Engineer: The target is a VapC45 PIN like domain-containing protein from Bradyrhizobium.

Target sequence: MKIAFDENVPIAMVKVFQTFANERQLKKKIGAFEITSATQYTPKPTDGDYLKKNDAPWIKRFATAGGRVVISGDTDMRYVPHERLALIQAGMLVFFFDGKWSQWDFFRKCSLLIHHWPAIASRIKRGKAPAFWHVPLSWHEKAKLRKVSTDDPKKLKLERKIKHRPTRRPPEMKKSEPPVAREPTLLDLMAAPAKER

Starting minibinder sequence: EEEEEEEERRRRRRRRRRGWNEFISYLMELGEEYKKGGGMSEETEELFAKEIQEFMENPDAYIQYFLDVIDEVEEEDEEDDEEEEEERR

Predicted complex (target, then binder):
């Protein structure tokens, strides 16, 4: 099964996950994975399918090479109609992160992805595609992947707003089972536009 | 005798879960040290990725907890998928 990490995932994480996902007991349990970077499929400026700042060409090349799974940072692919359509037409199974994931450091990104890997692998094994799955920014053992419609991006934003209901939320009053695991801090946002503390 | 065996299984699961949580904590602490150190270059990320890979090559601390989680998740996913199919009928 071929998996591509998009360009917003550090290239070093590809190396980490090639070792992790192919650990002998995991491989026997959930199958073997070939983990690659989207950069392997990105056209050069001299190629006929080259489009500046557009993910559709690499998605199409990845699909042609037998790729079926994309793990995406908080990228425009789920909002830009042409790139979103390319994922759907290619029959891609997509796992994407929410919120401020793209602004996190390497270690926080790794820890979250490793934590959710059993759920991601289970959806890969079941093979239902095209599909979009949201990976929650939480290390709680009961935090689950959420299936997201492949419909209009406006509907995706609405679904996120509905889930941010006030204080009547279920018993996730303890937000950090992982130590120091908090929603992105002001330091986590230092590369982003100014936000309040 | 059966109660003692079951309780020992619970203790082993708790120890494995602690190992998993400690591994996650290790990654998070590395991230905080990175920020205190003024950031991380791509070359430095590769050095730390190698350290993480070496840790993952010795999965004794967390692998059984991970395998148990896989079983639980697959059962839940099967139930969810059956429920979805019934809704489409």
């Amino acid at each position: 099964m071929k998996i591509a990490f998009d360009e917003n995932v550090p290239i070093a994480m590809v190396k980490v996950f090639q070792t992790f996902a192919n650990e002998r007991q995991l491989k026997k349990k959930i199958g073997a994975f070939e983990i690659t970077s989207a950069t392997q499929y990105t056209p050069k400026p001299t190629d006929g399918d080259y489009l500046k700042k557009n993910d559709a060409p690499w998605i199409k090349r990845f699909a042609t090479a037998g790729g079926r799974v994309v793990i995406s940072g908080d990228t425009d692919m789920r909002y830009v109609p042409h790139e979103r359509l390319a994922l759907i037409q290619a029959g891609m199974l997509v796992f994407f992160f929410d919120g401020k994931w793209s602004q996190w450091d390497f270690f926080r990104k790794c820890s979250l992805l490793i934590h959710h890997w059993p759920a991601i692998a289970s959806r890969i094994k079941r093979g239902k595609a095209p599909a979009f799955w949201h990976v929650p920014l939480s290390w709680h053992e009961k935090a689950k992947l959420r299936k997201v419609s492949t419909d209009d991006p406006k509907k995706l934003k609405l679904e996120r707003k509905i889930k941010h209901r006030p204080t009547r939320r279920p018993p996730e009053m303890k937000k950090s089972e992982p130590p120091v695991a908090r929603e992105p801090t002001l330091l986590d946002l230092m590369a982003a536009p100014a936000k309040e503390r | 005798e059966e109660e003692e065996e079951e309780e020992e299984r619970r203790r082993r699961r708790r120890r494995r879960r602690r190992g998993w949580n400690e591994f996650i904590s290790y990654l998070m602490e590395l991230g905080e040290e990175y920020k205190k150190g003024g950031g991380m270059s791509e070359e430095t990320e590769e050095l730390f990725a190698k350290e993480i890979q070496e840790f993952m090559e010795n999965p004794d601390a967390y692998i059984q907890y991970f395998l148990d989680v896989i079983d639980e998740v697959e059962e839940e996913d099967e139930e969810d998928d059956e429920e979805e199919e019934e809704e489409r009928r």

Analyst: Every structure and binding outcome here is a computed prediction, not a measurement.

Engineer: Binder L30, in helix 1, rests against target F107. Is L30I a gain, a loss or neutral for binding?

Analyst: Neutral, as predicted, so the starting design remains the reference, the best so far. The isoleucine makes no lasting contact, but the pose shifts and binder Y34 meets target F107, perhaps compensating.

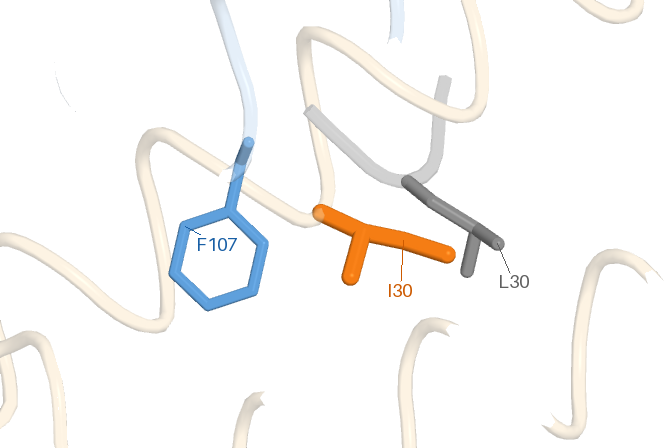
L30I beside target F107, with the old side chain gray, the new one orange and target residues blue. Throughout, dashed lines are the polar contacts of just the one model drawn; the description keeps to bonds found in a majority of the models.

Engineer: Is L30F with I70V likely to hurt the interaction? Binder L30 touches target F107, and binder I70, in helix 3, touches target K29, I30 and P118.

Analyst: Yes, it is predicted to hurt. No reliable pose emerges, and this mutant alone cannot separate the two replacements.

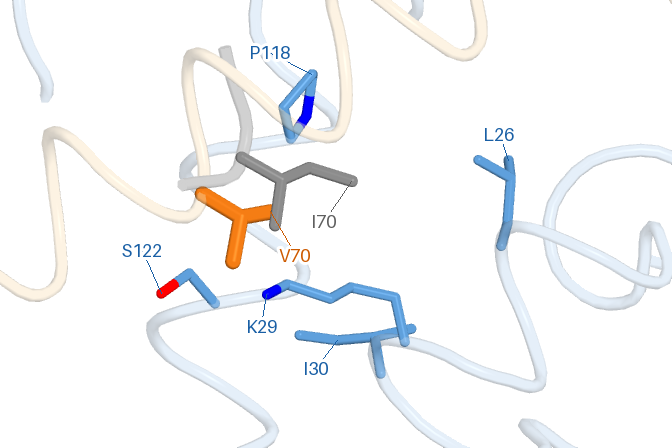
I70V near target K29, I30 and P118.

Engineer: Binder E76, in helix 3, forms a salt bridge with target K144. Characterise the effect of E76Q.

Analyst: Favourable: predicted binding improves, and this mutant becomes the reference. The uncharged glutamine only grazes target K144, so the contacts don't explain the gain.

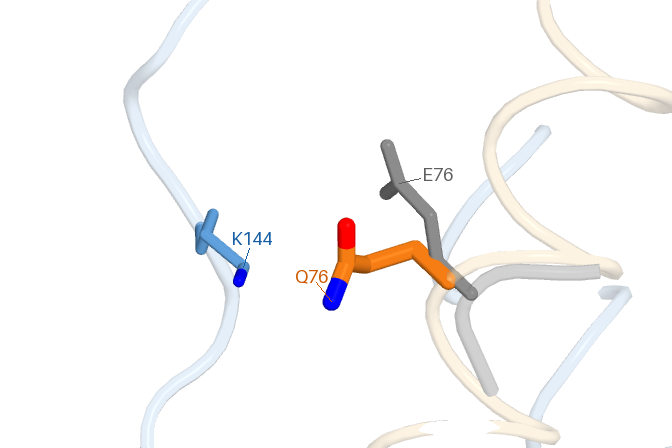
E76Q beside target K144.

Engineer: Binder L27, in helix 1, lies against target S111. Does L27A hold the target more firmly than the reference does?

Analyst: No, far less firmly in the prediction, with no dependable pose. Alanine probably leaves a gap where leucine fills the interface.

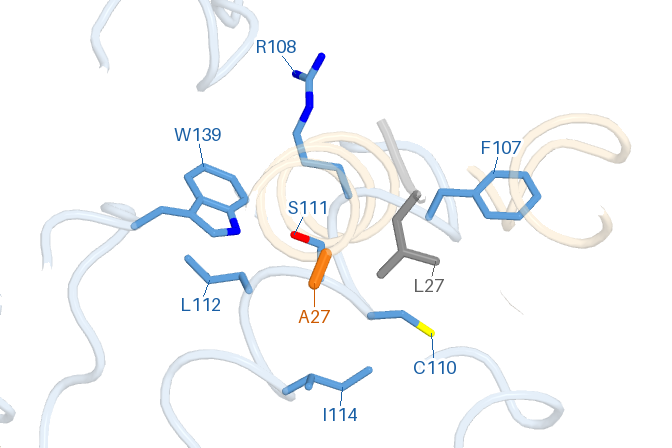
L27A overlaid on the earlier pose, near target F107, S111 and I114.

Engineer: Binder E22, in helix 1, has no consistent target contact. Does E22M outperform the reference?

Analyst: No, it is predicted to underperform. Methionine finds no steady partner either, while binder Y34 gains target F107 and binder M56 loses target V16. The cause is unclear.

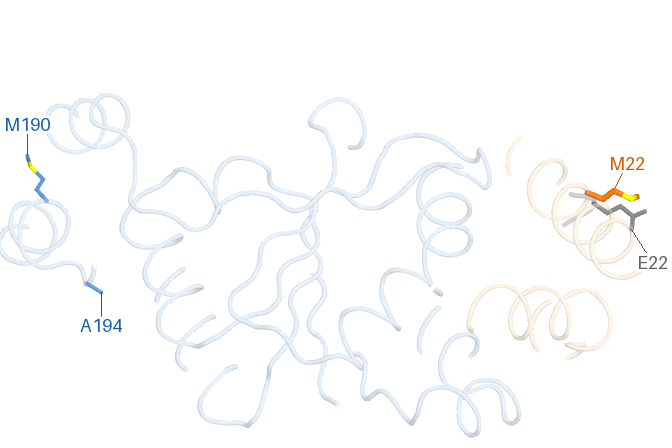
E22M with target M190 and A194.

Engineer: In helix 1, binder I24 touches target S111 and W139, while binder K35 forms a salt bridge with target D105 near target R108. Could I24V with K35A boost affinity?

Analyst: Yes, predicted binding rises, and both join E76Q in the reference. Valine keeps both partners, alanine has none, and the pose shifts so that binder Y62 meets target F20 and hydrogen-bonds to the target's I114 backbone. Less repulsion from target R108 may help, but neither replacement is isolated.

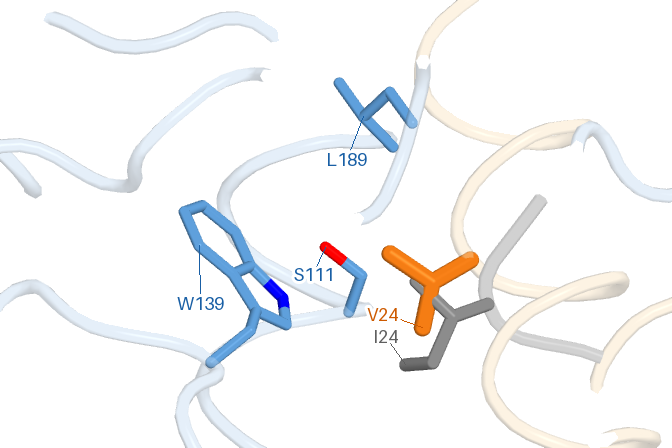
I24V beside target S111 and W139.

Engineer: Binder I52, in helix 2, sits against target F106 and C110. Label I52H as gain, loss or neutral.

Analyst: A large predicted loss, without a trustworthy pose. A polar ring probably suits this hydrophobic patch poorly.

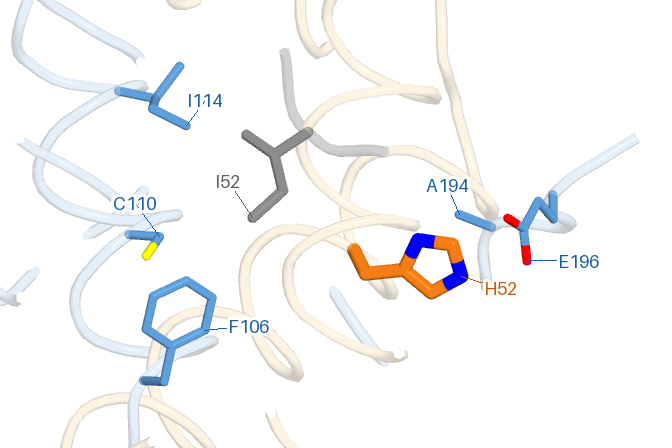
I52H overlaid on the earlier pose, near target F106, C110 and I114.

Engineer: Binder I70 now touches target K29, P118 and S122. Is I70V alone likely to hurt?

Analyst: No, it is predicted to help, and it enters the reference. Valine keeps target K29 and P118, while binder Y34, I52 and Q64 gain target F107, M13 and Q25, respectively. The smaller side chain may let the helices settle better. That casts suspicion on L30F in the earlier pair, although the reference has since changed.

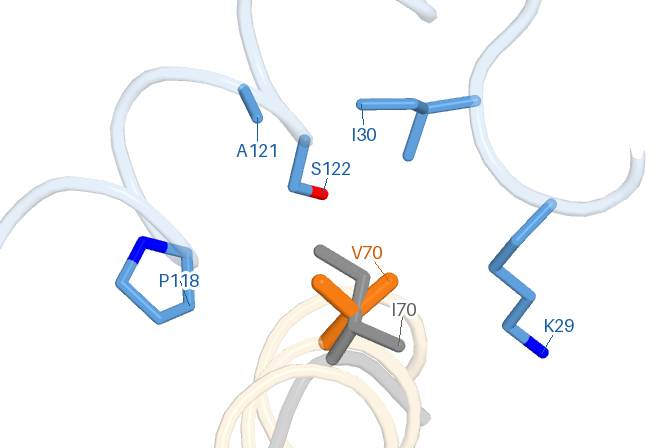
I70V near target K29, P118 and S122.

Engineer: Binder F66, in helix 3, nestles among target F20, L26, I30, W117, P118 and A121. How does F66H affect binding?

Analyst: Very unfavourably in the prediction, leaving no credible pose. This nonpolar pocket probably needs phenylalanine's larger, greasier ring.

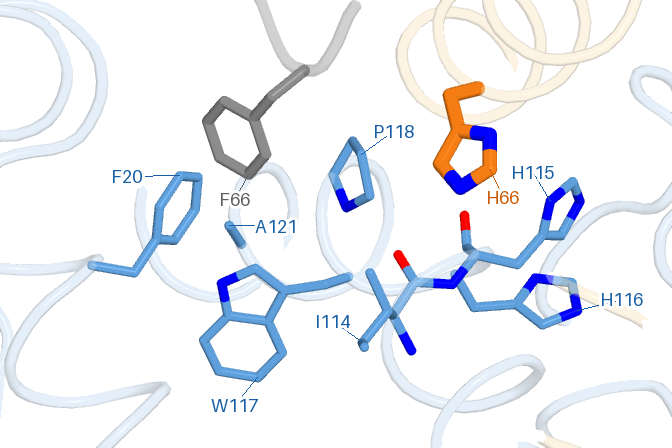
F66H overlaid on the earlier pose, near target F20, W117 and P118.

Engineer: Binder L67, in helix 3, lies along target Q25 and K29. Does L67I leave the target more firmly bound?

Analyst: No, much less firmly as modelled, and the pose is uncertain. Branching next to the backbone may fit this helical site poorly.

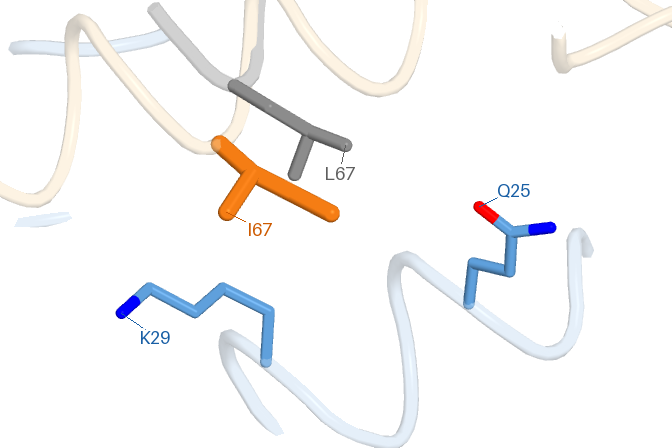
L67I beside target Q25 and K29.

Engineer: Binder N21, in helix 1, has no lasting target partner. Does N21G beat the reference?

Analyst: No, it is predicted to fall far behind, with no reliable pose. Glycine's flexibility may destabilise the helix carrying binder W20 and V24.

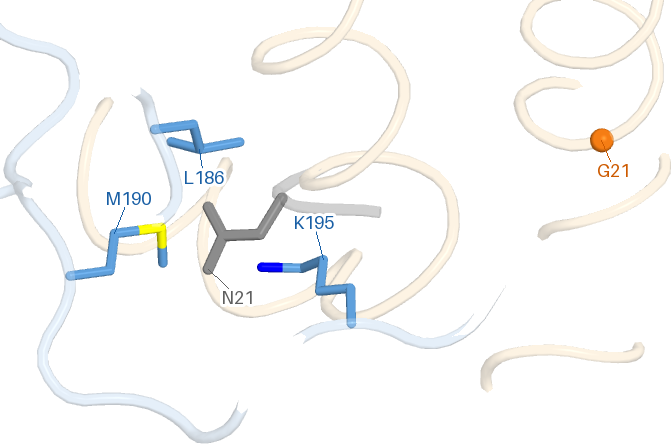
N21G overlaid on the earlier pose, with target L186, M190 and K195.

Engineer: Binder E74, in helix 3, forms a salt bridge with target K125. Could E74Y strengthen binding?

Analyst: No, predicted binding drops sharply, and no convincing pose appears. Tyrosine is bulky and uncharged, so crowding or the lost charge pair may be responsible.

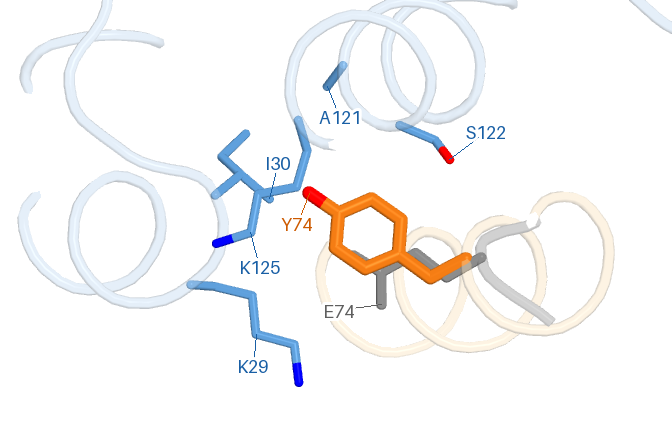
E74Y near target K29, S122 and K125.

Engineer: Binder M28, in helix 1, touches target R108 and W139. Is M28L a gain, a loss or neutral?

Analyst: A large computed loss. Leucine keeps both partners, though the pose shifts, so the contacts explain little. Methionine's flexible, unbranched chain may simply fit better.

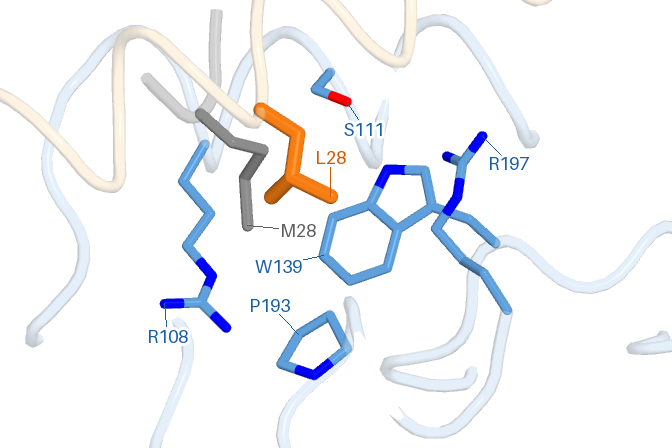
M28L beside target R108 and W139.

Engineer: Binder M40, in the loop after helix 1, rests on target F106 and F107. Is M40D likely to hurt?

Analyst: Yes, severely, according to the prediction. Aspartate holds neither ring, and binder W20 loses its hydrogen bond to target H115. A short, charged side chain is probably a poor cover for this aromatic surface.

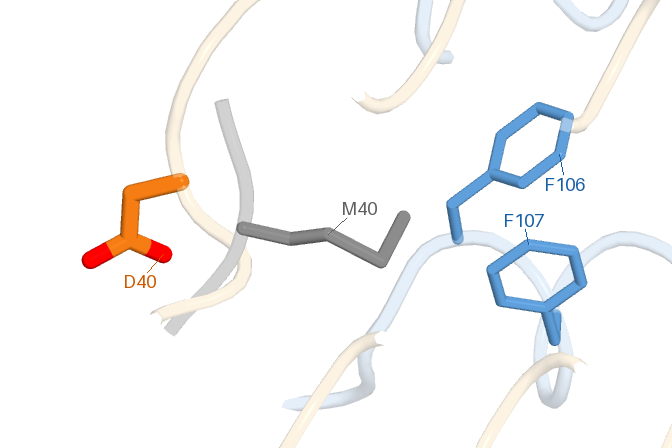
M40D beside target F106 and F107.

Engineer: Binder E46, in helix 2, just brushes target A12, and binder L67 touches target Q25 and K29. Characterise E46N with L67I.

Analyst: Unfavourable: modelled binding suffers greatly. Asparagine still brushes target A12, but isoleucine keeps only target K29, and binder Q64 loses its hydrogen bond to target Q25. L67I could account for this, given its showing alone; the effect of E46N is unknown.

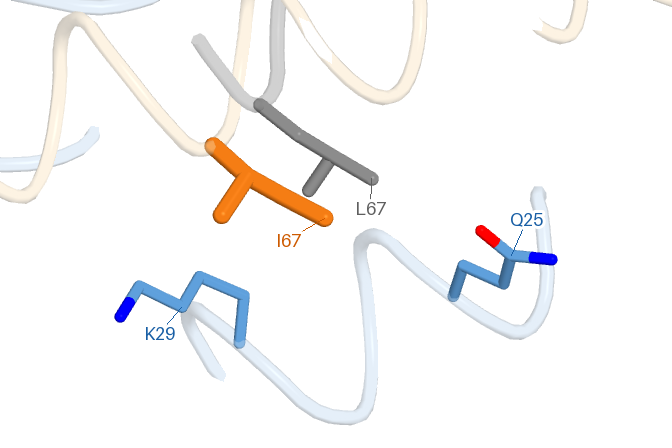
L67I with target Q25 and K29.

Engineer: At that same leucine, against target Q25 and K29, does L67S give a firmer hold?

Analyst: No, a far weaker one is predicted, with no dependable pose. Serine is probably too short and polar to lie along those side chains. Considering isoleucine too, both reach and shape seem to matter.

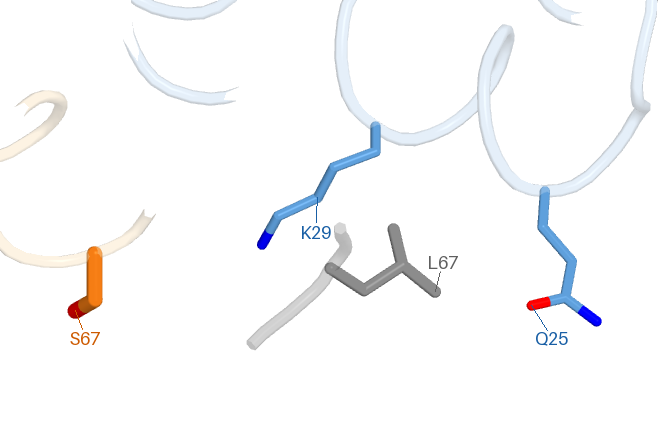
L67S overlaid on the earlier pose, beside target Q25 and K29.

Engineer: Binder M28 touches target R108 and W139, and binder M40 covers target F106 and F107. Does M28L with M40D outperform the reference?

Analyst: No, it is predicted to underperform badly, as each does alone. The pose shifts, leucine keeps only target R108, and aspartate has no steady partner. Lost packing against the target's aromatic rings is a plausible cause.

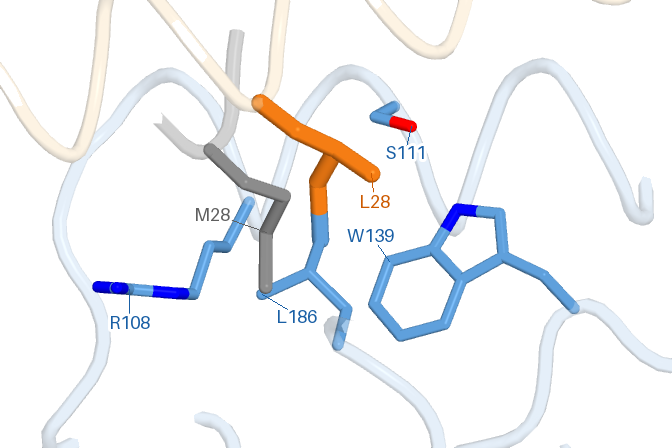
M28L near target R108, S111 and W139.

Engineer: Which design is best overall?

Analyst: The one carrying I24V, K35A, I70V and E76Q. Its predicted binding is far better than the starting design's, and its interface is modelled with confidence.

Final sequence: EEEEEEEERRRRRRRRRRGWNEFVSYLMELGEEYAKGGGMSEETEELFAKEIQEFMENPDAYIQYFLDVVDEVEEQDEEDDEEEEEERR

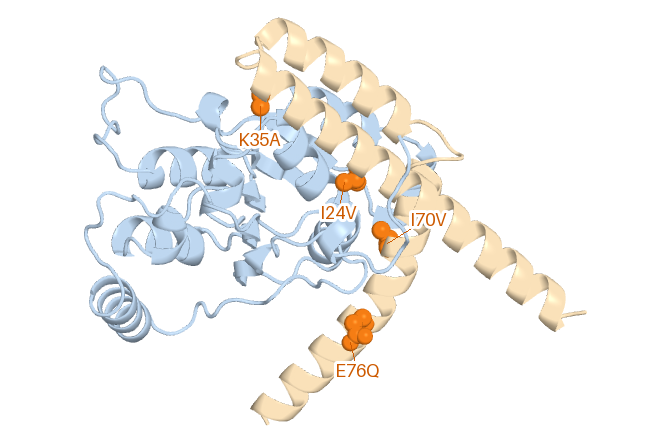
The final complex, with the target pale blue, the binder pale orange and side chains that differ from the start as orange spheres.

Engineer: What does this target want from a binder?

Analyst: The predictions favour closely fitting nonpolar side chains at the centre. Binder L27, M40 and I52 cover the patch around target F106 and F107, and binder M28 lies against target R108 and W139. Binder F66 fills the pocket by target F20 and W117, while binder L67 runs along target Q25 and K29.

Further along helix 3, they favour glutamate at binder 74, facing target K125. Binder D77, D81 and E85 also pair with the target's basic stretch of R123, R126 and K128, though no mutant tests them. Not every salt bridge is needed: the predictions favour glutamine at binder 76, and alanine at 35 together with valine at 24. They also prefer the smaller valine at binder 70.

They disfavour polar or charged side chains at the nonpolar sites, shrinking binder L27, and glycine at binder 21. Even conservative replacements of binder M28 and L67 carry a large predicted cost.